Replacements in a minibinder against a Pvc16 N-terminal domain-containing protein

The target is a Pvc16 N-terminal domain-containing protein from Chloroflexota.

Target sequence: MSSALAIASVTAFLKSVLENGLVDEGVNASIGSDAIVSALPPDRIATGADERPQINLFLHQVTPHAGLRTGERSGQRMALGLDLHYLLTAYGAQDLQIEILLGYAALVLCRMPFAGRDAIREALATLASDDHGGIPPPTLQALAGFDPGSQIERLEIRPQYLSGEELTKIWSPLQARYRPSLSYRVSMVTIG

Starting binder sequence: SADRAAARKANSPSAGDRREGARVLRRVLRRLEREFERKAAARGLTPGNSEAYRRFLRLARSLRHAIRTGGSTARWLLRYIRRMRFVIRTL

Folding the sequences together gives this model.
Amino acid sequence: MSSALAIASVTAFLKSVLENGLVDEGVNASIGSDAIVSALPPDRIATGADERPQINLFLHQVTPHAGLRTGERSGQRMALGLDLHYLLTAYGAQDLQIEILLGYAALVLCRMPFAGRDAIREALATLASDDHGGIPPPTLQALAGFDPGSQIERLEIRPQYLSGEELTKIWSPLQARYRPSLSYRVSMVTIG
Amino acid sequence: SADRAAARKANSPSAGDRREGARVLRRVLRRLEREFERKAAARGLTPGNSEAYRRFLRLARSLRHAIRTGGSTARWLLRYIRRMRFVIRTL
Repeated sequence: MSSALAIASVTAFLKSVLENGLVDEGVNASIGSDAIVSALPPDRIATGADERPQINLFLHQVTPHAGLRTGERSGQRMALGLDLHYLLTAYGAQDLQIEILLGYAALVLCRMPFAGRDAIREALATLASDDHGGIPPPTLQALAGFDPGSQIERLEIRPQYLSGEELTKIWSPLQARYRPSLSYRVSMVTIG
Repeated sequence: SADRAAARKANSPSAGDRREGARVLRRVLRRLEREFERKAAARGLTPGNSEAYRRFLRLARSLRHAIRTGGSTARWLLRYIRRMRFVIRTL
């Protein structure tokens, strides 16, 4: 049975992977402070005087998974497969903090090109036991109960090239200043 | 938990509480190091042959630094401890 929380659970999983990876790789030694990870539209991230070392995940598009057929077999339709598209941005008020954080994020994600069900379950269960800023407690409890089951066999986390035109289309409607970014396509979540 | 209480004391406005919190956290760190070294030795792991060993050393160094300087929030102190325990558990 499909859960409506599958997309949110992927974002929460990626947030957890980055949070843990930054700690594991020792980011505080490189920038002299802890860094936070958020999952918000870029226009909601504090910049300027209130800017702090931060990585942000922005789910900017959800698309049907290429190659999944909707063909029928004995009169049944296959479930809808989805790809999730993320823009990862970094923030920091001191010179080079943005570049350092992007480098750590790239390193962390390149070391996890695939994630299985057990990794997802563990991350979500751990998420509920930690004090995570930005996610309300009822949401944390709901995510901790999410079972990837048949909806997520395995996630593939792939770097994605976006042209300058494609980036402009993402940034132009936002009430946020352009920032350097990494882009990722995450496959596959099944709904239905 | 005892770890959460110690981490909160390490962030206390009271200098006495900060000293006690730091003392408890250093004890936790030493216990994690001993447990890890025991498991690593049983498995023949060294910093030279194991990424997990190198990861544990980085985490331990980070936690020790955070305890000494007082610059990390209670949430981040607990995250270092949790990641060290994760590395031990999955070794």

All structures and binding outcomes described here are computed predictions, not measurements.

1. True or false: relative to the starting binder, our first reference, the replacement Arg82Leu would favor binding. Result: False; predicted binding is about the same, so the reference stays. Arg82, in binder helix 4, lies against target Asp130 and forms a salt bridge with it, whereas leucine finds no lasting partner. Hydrogen bonds appear elsewhere, from binder Arg4 and Thr73 to target Ser129 and Asp34 respectively. Either they compensate, or arginine's bridge adds little.

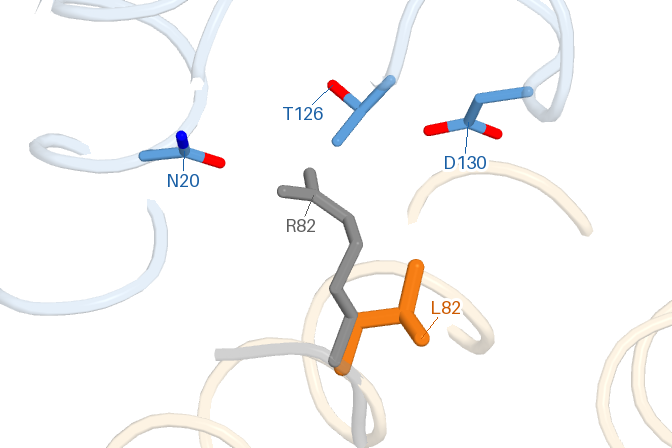
Arg82Leu, with the old side chain in gray, the new one in orange, and target Asn20, Thr126 and Asp130 in blue. Here and below, any dashes link polar atoms that lie close in one sampled model; the text follows the consensus of the predictions, so the two can differ.

2. In which direction does Tyr80Glu push binding? Result: Sharply downward in the prediction, and tyrosine stays. In helix 4, Tyr80 rests on target Val23 and hydrogen-bonds to target Asn28. The variant cannot be placed reliably on the target, so its contacts are unknown. A plausible cause is the cost of putting a negative charge against hydrophobic Val23, in an already acidic neighborhood.

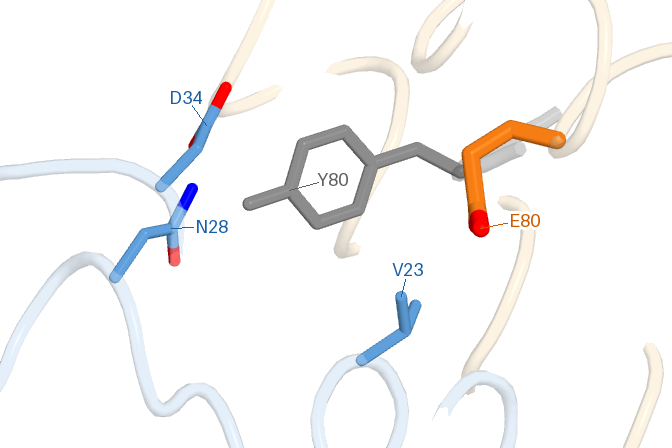
Tyr80Glu, shown with target Val23, Asn28 and Asp34.

3. With Arg83Lys, does the binder become less sticky toward the target? Result: Yes, it is predicted to be far less sticky, and the variant is dropped. Arg83 in helix 4 lies across target Asn20 and Val23 and pairs with target Asp24. With lysine, no dependable bound arrangement emerges. Since the positive charge is preserved, the site probably needs arginine's longer reach or its flat guanidinium group, which can donate several hydrogen bonds.

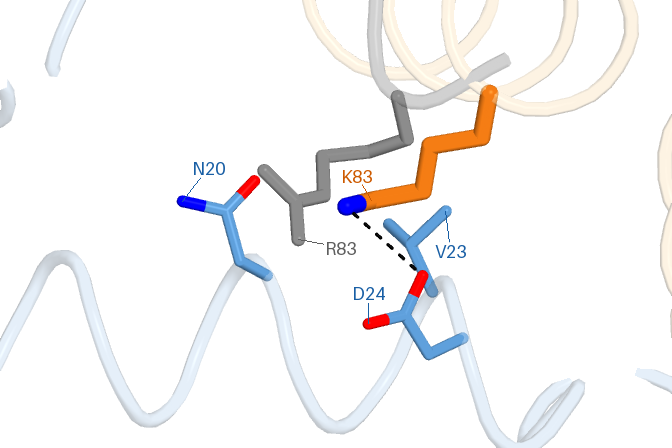
Arg83Lys beside target Asn20, Val23 and Asp24.

4. True or false: Arg75His would bind better than the reference. Result: False; modelled binding hardly changes, and Arg75 is retained. This helix 4 arginine hydrogen-bonds to the backbone of Asp131 in a target loop, while the shorter histidine leans on neighboring His132. Binder Trp76 gains contact with target Glu19, and binder Arg58 loses its salt bridge to target Glu25. Such gains and losses may roughly cancel.

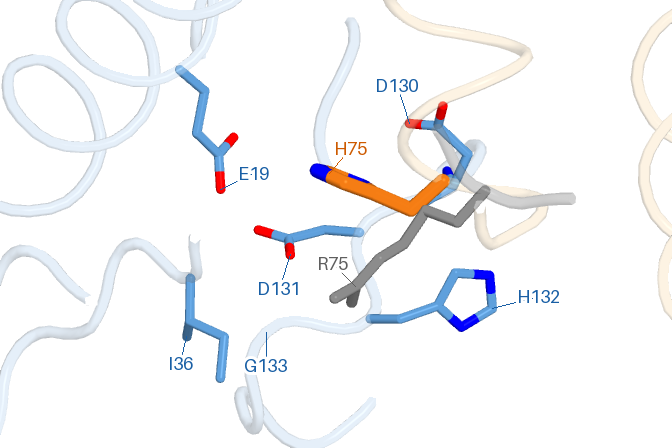
Arg75His with target Glu19, Asp130, Asp131 and His132 among the residues drawn.

5. Which way does Ala66Val move binding? Result: Upward, by prediction, and this variant becomes the reference. Ala66 in helix 3 has no consistent contact, but valine, with two more carbons, reaches target Ala29. Binder His65 also settles against Ala29, and binder Arg75 gains a salt bridge to target Glu19. The benefit could come from covering a small hydrophobic spot, from the accompanying adjustments, or from both.

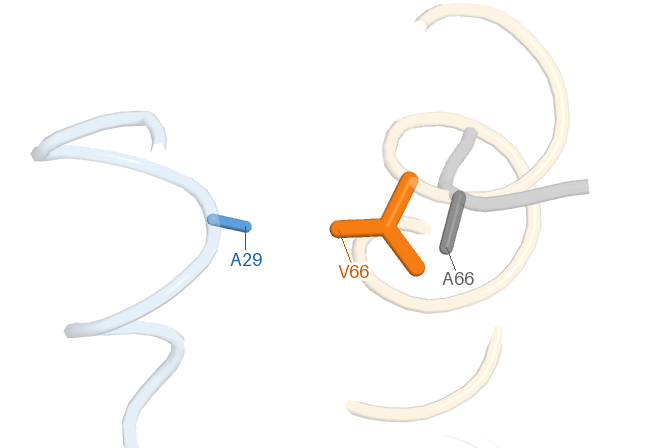
Ala66Val and target Ala29.

6. Does Tyr80Met make the binder less sticky? Result: No, it is computed to be about equally sticky, and the reference stands. In the current reference, Tyr80 simply sits against target Val23, and methionine does likewise. Binder Trp76 picks up target Val27 and Ala35, while binder His65 and Val66 leave target Ala29. Taken with Tyr80Glu, this suggests that position 80 needs nonpolar bulk but can do without an aromatic ring.

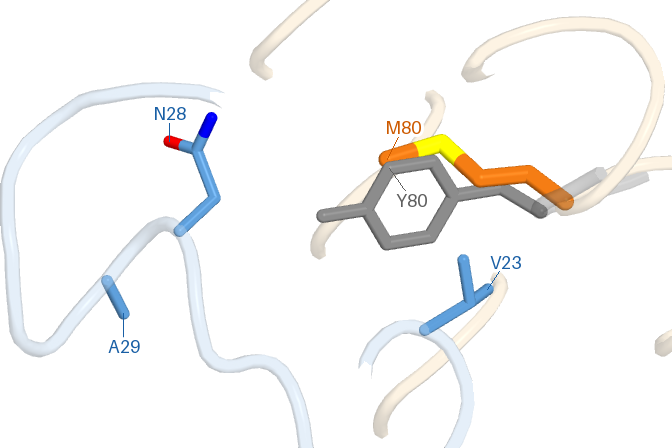
Tyr80Met near target Val23, Asn28 and Ala29.

7. True or false: relative to the reference, Thr73Ser would favor binding. Result: False; binding is expected to be essentially unaffected, so threonine remains. Thr73, in the binder loop before helix 4, hydrogen-bonds to target Asp34 through both backbone and side chain. Serine only grazes that aspartate, but binder Tyr80 now bonds to it, which may make up the difference.

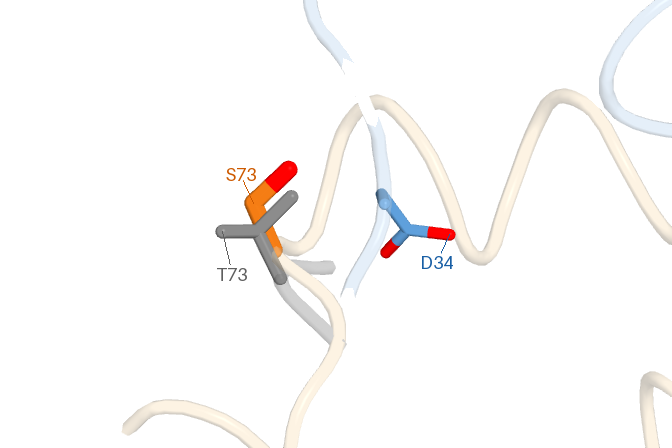
Thr73Ser and target Asp34.

8. In which direction does Phe86Lys push binding? Result: Nowhere much; the prediction stays put, as does the reference. Phe86 in helix 4 makes only glancing contact with target Glu122. Lysine lies along that glutamate and forms a salt bridge, but binder Arg89 loses its own bridge to it. The new charge pair seems merely to take the place of an existing one.

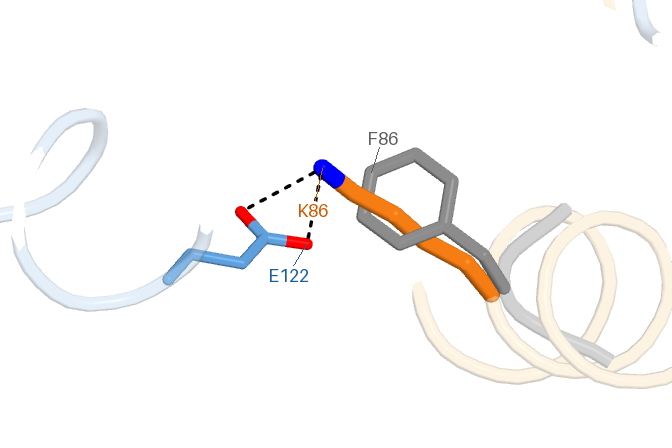
Phe86Lys beside target Glu122.

9. With Ser62Asn, does the binder become less sticky? Result: No, it is predicted to become stickier, and the new reference carries Ser62Asn+Ala66Val. Ser62 in helix 3 just brushes target Gly26 and Ala29. The longer asparagine hydrogen-bonds to the backbone of target Val23 and Asp24, while binder Arg58 gives up its bond to the Asp24 backbone. An amide suits the exposed carbonyls near a helix end, which may explain the gain. Binder His65 and Val66 also engage target Asn28.

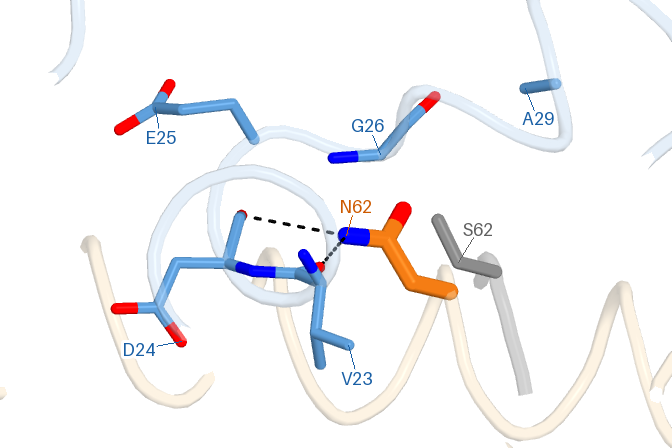
Ser62Asn with target Val23, Asp24, Glu25, Gly26 and Ala29.

10. True or false: Arg83Tyr would strengthen binding over the reference. Result: False; predicted binding is much weaker, and arginine is kept. Tyrosine still touches target Asn20 and Asp24, but lacks arginine's salt bridge to Asp24 and its contact with target Val23. Binder Arg55 and Arg58 both pair with Asp24 instead, Arg58 abandoning target Glu25. Together with Arg83Lys, this implies that neither bulk nor charge alone is enough here.

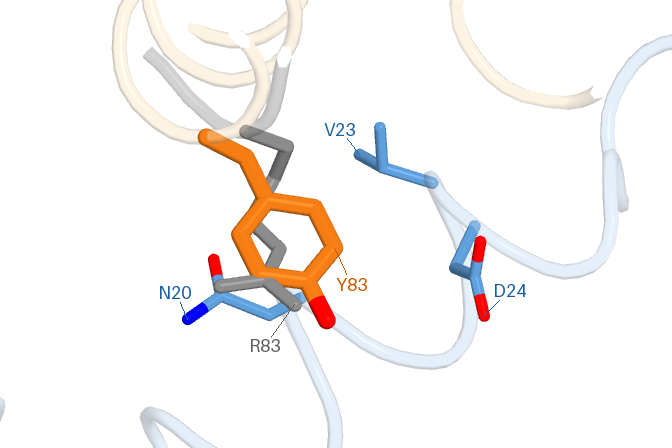
Arg83Tyr, shown with target Asn20, Val23 and Asp24.

11. Which way does Trp76Gln shift binding? Result: Neither way appreciably in the model, so the reference is unchanged. Trp76 in helix 4 spreads over target Glu19, Val23 and Asp34, and glutamine keeps only Asp34. Binder Arg82 also loses a hydrogen bond to target Ser129. The contacts do not explain why giving up so much surface costs so little.

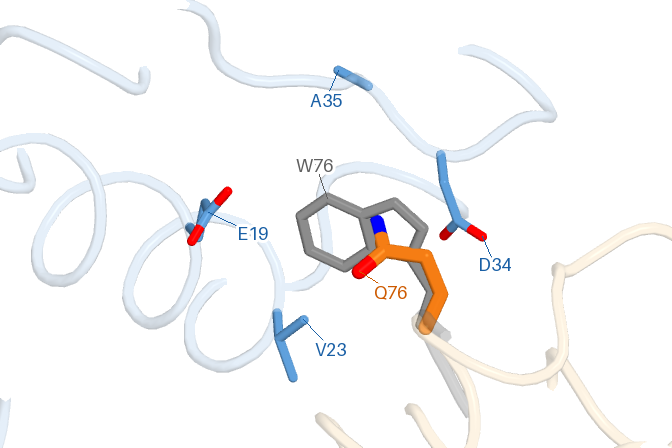
Trp76Gln among target Glu19, Val23, Asp34 and Ala35.

12. Is the Arg55Tyr variant less sticky toward the target? Result: Yes, far less by prediction, and it is set aside. In the reference, Arg55 of helix 3 scarcely reaches target Asp24, whereas tyrosine presses against it and adds a hydrogen bond. However, binder Arg58 loses its bridge to target Glu25, and binder Tyr80 its bond to target Asp34. Those losses, or the removal of a positive charge near two acidic residues, may outweigh the closer fit.

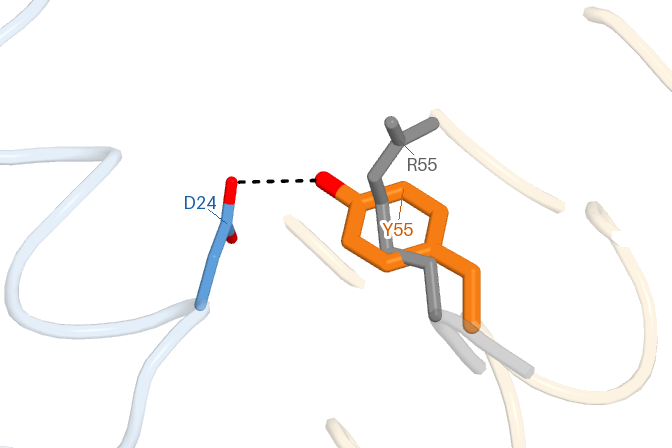
Arg55Tyr and target Asp24.

13. True or false: relative to the reference, Trp76Phe would favor binding. Result: False; it is expected to disfavor binding, and tryptophan stays. The smaller ring keeps target Val23 and Asp34 and trades Glu19 for Ala35. Hydrogen bonds vanish between binder His65 and target Asn28, and between binder Arg82 and target Ser129. Glutamine was tolerated, so size is an unlikely cause. Tryptophan and glutamine both carry a polar NH group, which might suit these acidic surroundings.

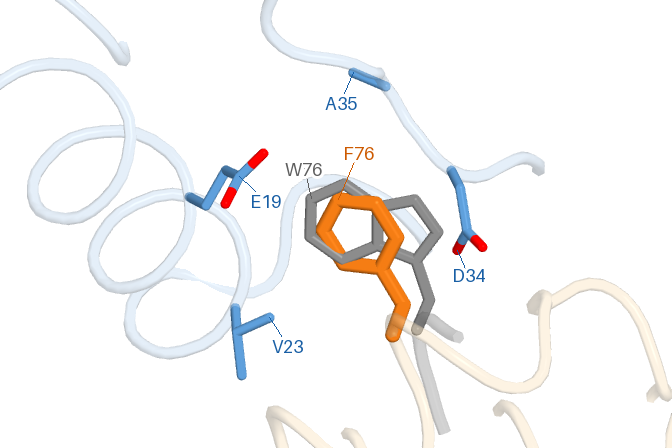
Trp76Phe with target Glu19, Val23, Asp34 and Ala35.

14. In which direction does Arg82Lys push binding? Result: Upward in the prediction, so Lys82 joins Asn62 and Val66 in the reference. Arg82 by now touches and hydrogen-bonds to target Ser129 alone. Lysine preserves that, bonds to the backbone of target Thr126 and Ser129, and forms a salt bridge with target Asp130. Binder Arg75, Leu78 and Arg79 also gain contacts in this region. Leucine's neutral outcome hinted that arginine adds little here; lysine's compact ammonium group apparently fits better where the target helix turns into a loop.

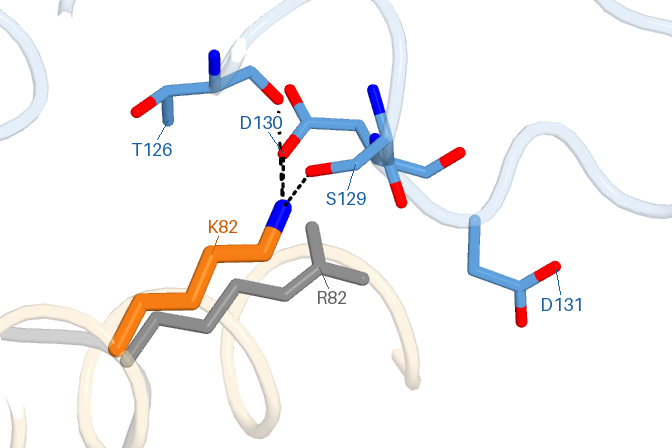
Arg82Lys beside target Thr126, Ser129, Asp130 and Asp131.

15. With Trp76Lys, does the binder become less sticky? Result: Yes, it is modelled as less sticky, and the replacement is not kept. Lysine still meets target Asp34 and bonds to the backbone of target Ala35, but lets go of Glu19 and Val23. Salt bridges from binder Arg8 to target Asp131 and from binder Arg75 to target Asp130 also disappear. As glutamine shed the same packing harmlessly, the added charge, close to other binder arginines, may be responsible.

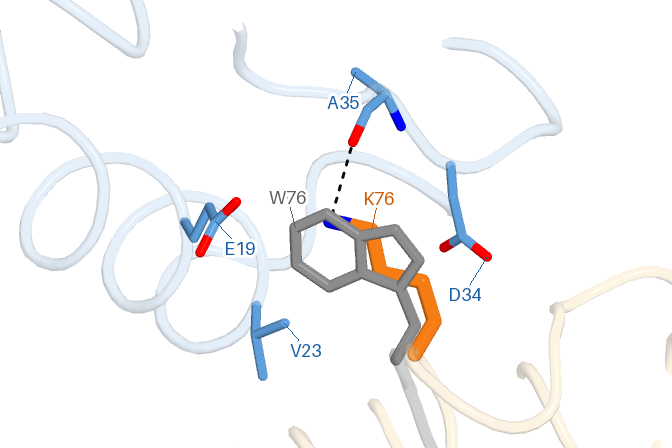
Trp76Lys near target Glu19, Val23, Asp34 and Ala35.

16. True or false: made in the current reference, Arg83Lys would favor binding. Result: False; predicted binding falls steeply, and Arg83 remains. Arginine still covers target Asn20 and Val23 and bridges to target Asp24, and the lysine variant again yields no trustworthy complex. The improvements elsewhere do not appear to relieve the dependence on this side chain.

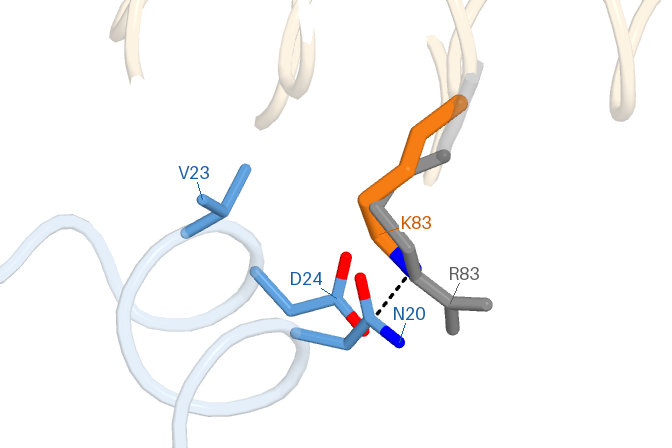
Arg83Lys, shown with target Asn20, Val23 and Asp24.

17. Which way does Leu59Ile move binding? Result: Downward, as computed, so leucine is retained. Leu59 in helix 3 nestles against target Val23 and Asp24, while isoleucine reaches only Asp24. Binder His65 also loses its packing against target Asn28, and binder Arg8 its bridge to target Asp131. The two side chains are equal in size, but isoleucine branches nearer the backbone, probably the less suitable shape for covering Val23.

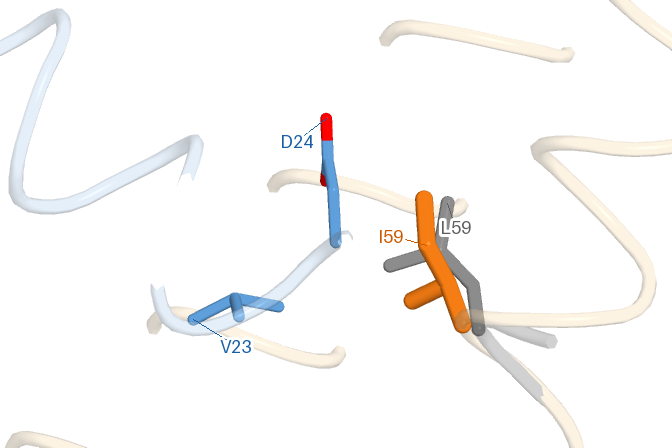
Leu59Ile with target Val23 and Asp24.

The best design overall is Ser62Asn+Ala66Val+Arg82Lys, which is predicted to bind far better than the starting binder, with a confidently modelled interface.

Final binder sequence: SADRAAARKANSPSAGDRREGARVLRRVLRRLEREFERKAAARGLTPGNSEAYRRFLRLARNLRHVIRTGGSTARWLLRYIKRMRFVIRTL

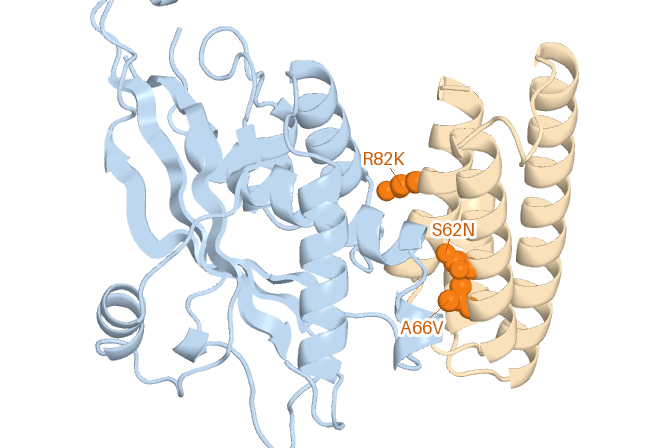
The whole final complex, with the target in pale blue, the binder in pale orange, and the side chains that differ from the start as orange spheres.

What does this target want from a binder? The predictions favor helices 3 and 4 closing around target Val23 and Asp24. On the binder, that means arginine at 83 for both packing and a salt bridge, leucine at 59, and a sizable uncharged side chain such as tyrosine or methionine at 80. Around this center they favor asparagine at 62 and lysine at 82, both bonding to target backbone near helix ends, along with valine at 66, arginine at 55, and tryptophan or glutamine at 76. Binder positions 73, 75 and 86 each tolerate the one alternative tried.

The predictions argue most strongly against lysine or tyrosine at 83, glutamate at 80 and tyrosine at 55, and also against phenylalanine or lysine at 76 and isoleucine at 59. Although the target site is acidic, positive charge seems to help only where its shape fits: the same replacement of arginine by lysine raises predicted binding at 82 and sharply lowers it at 83.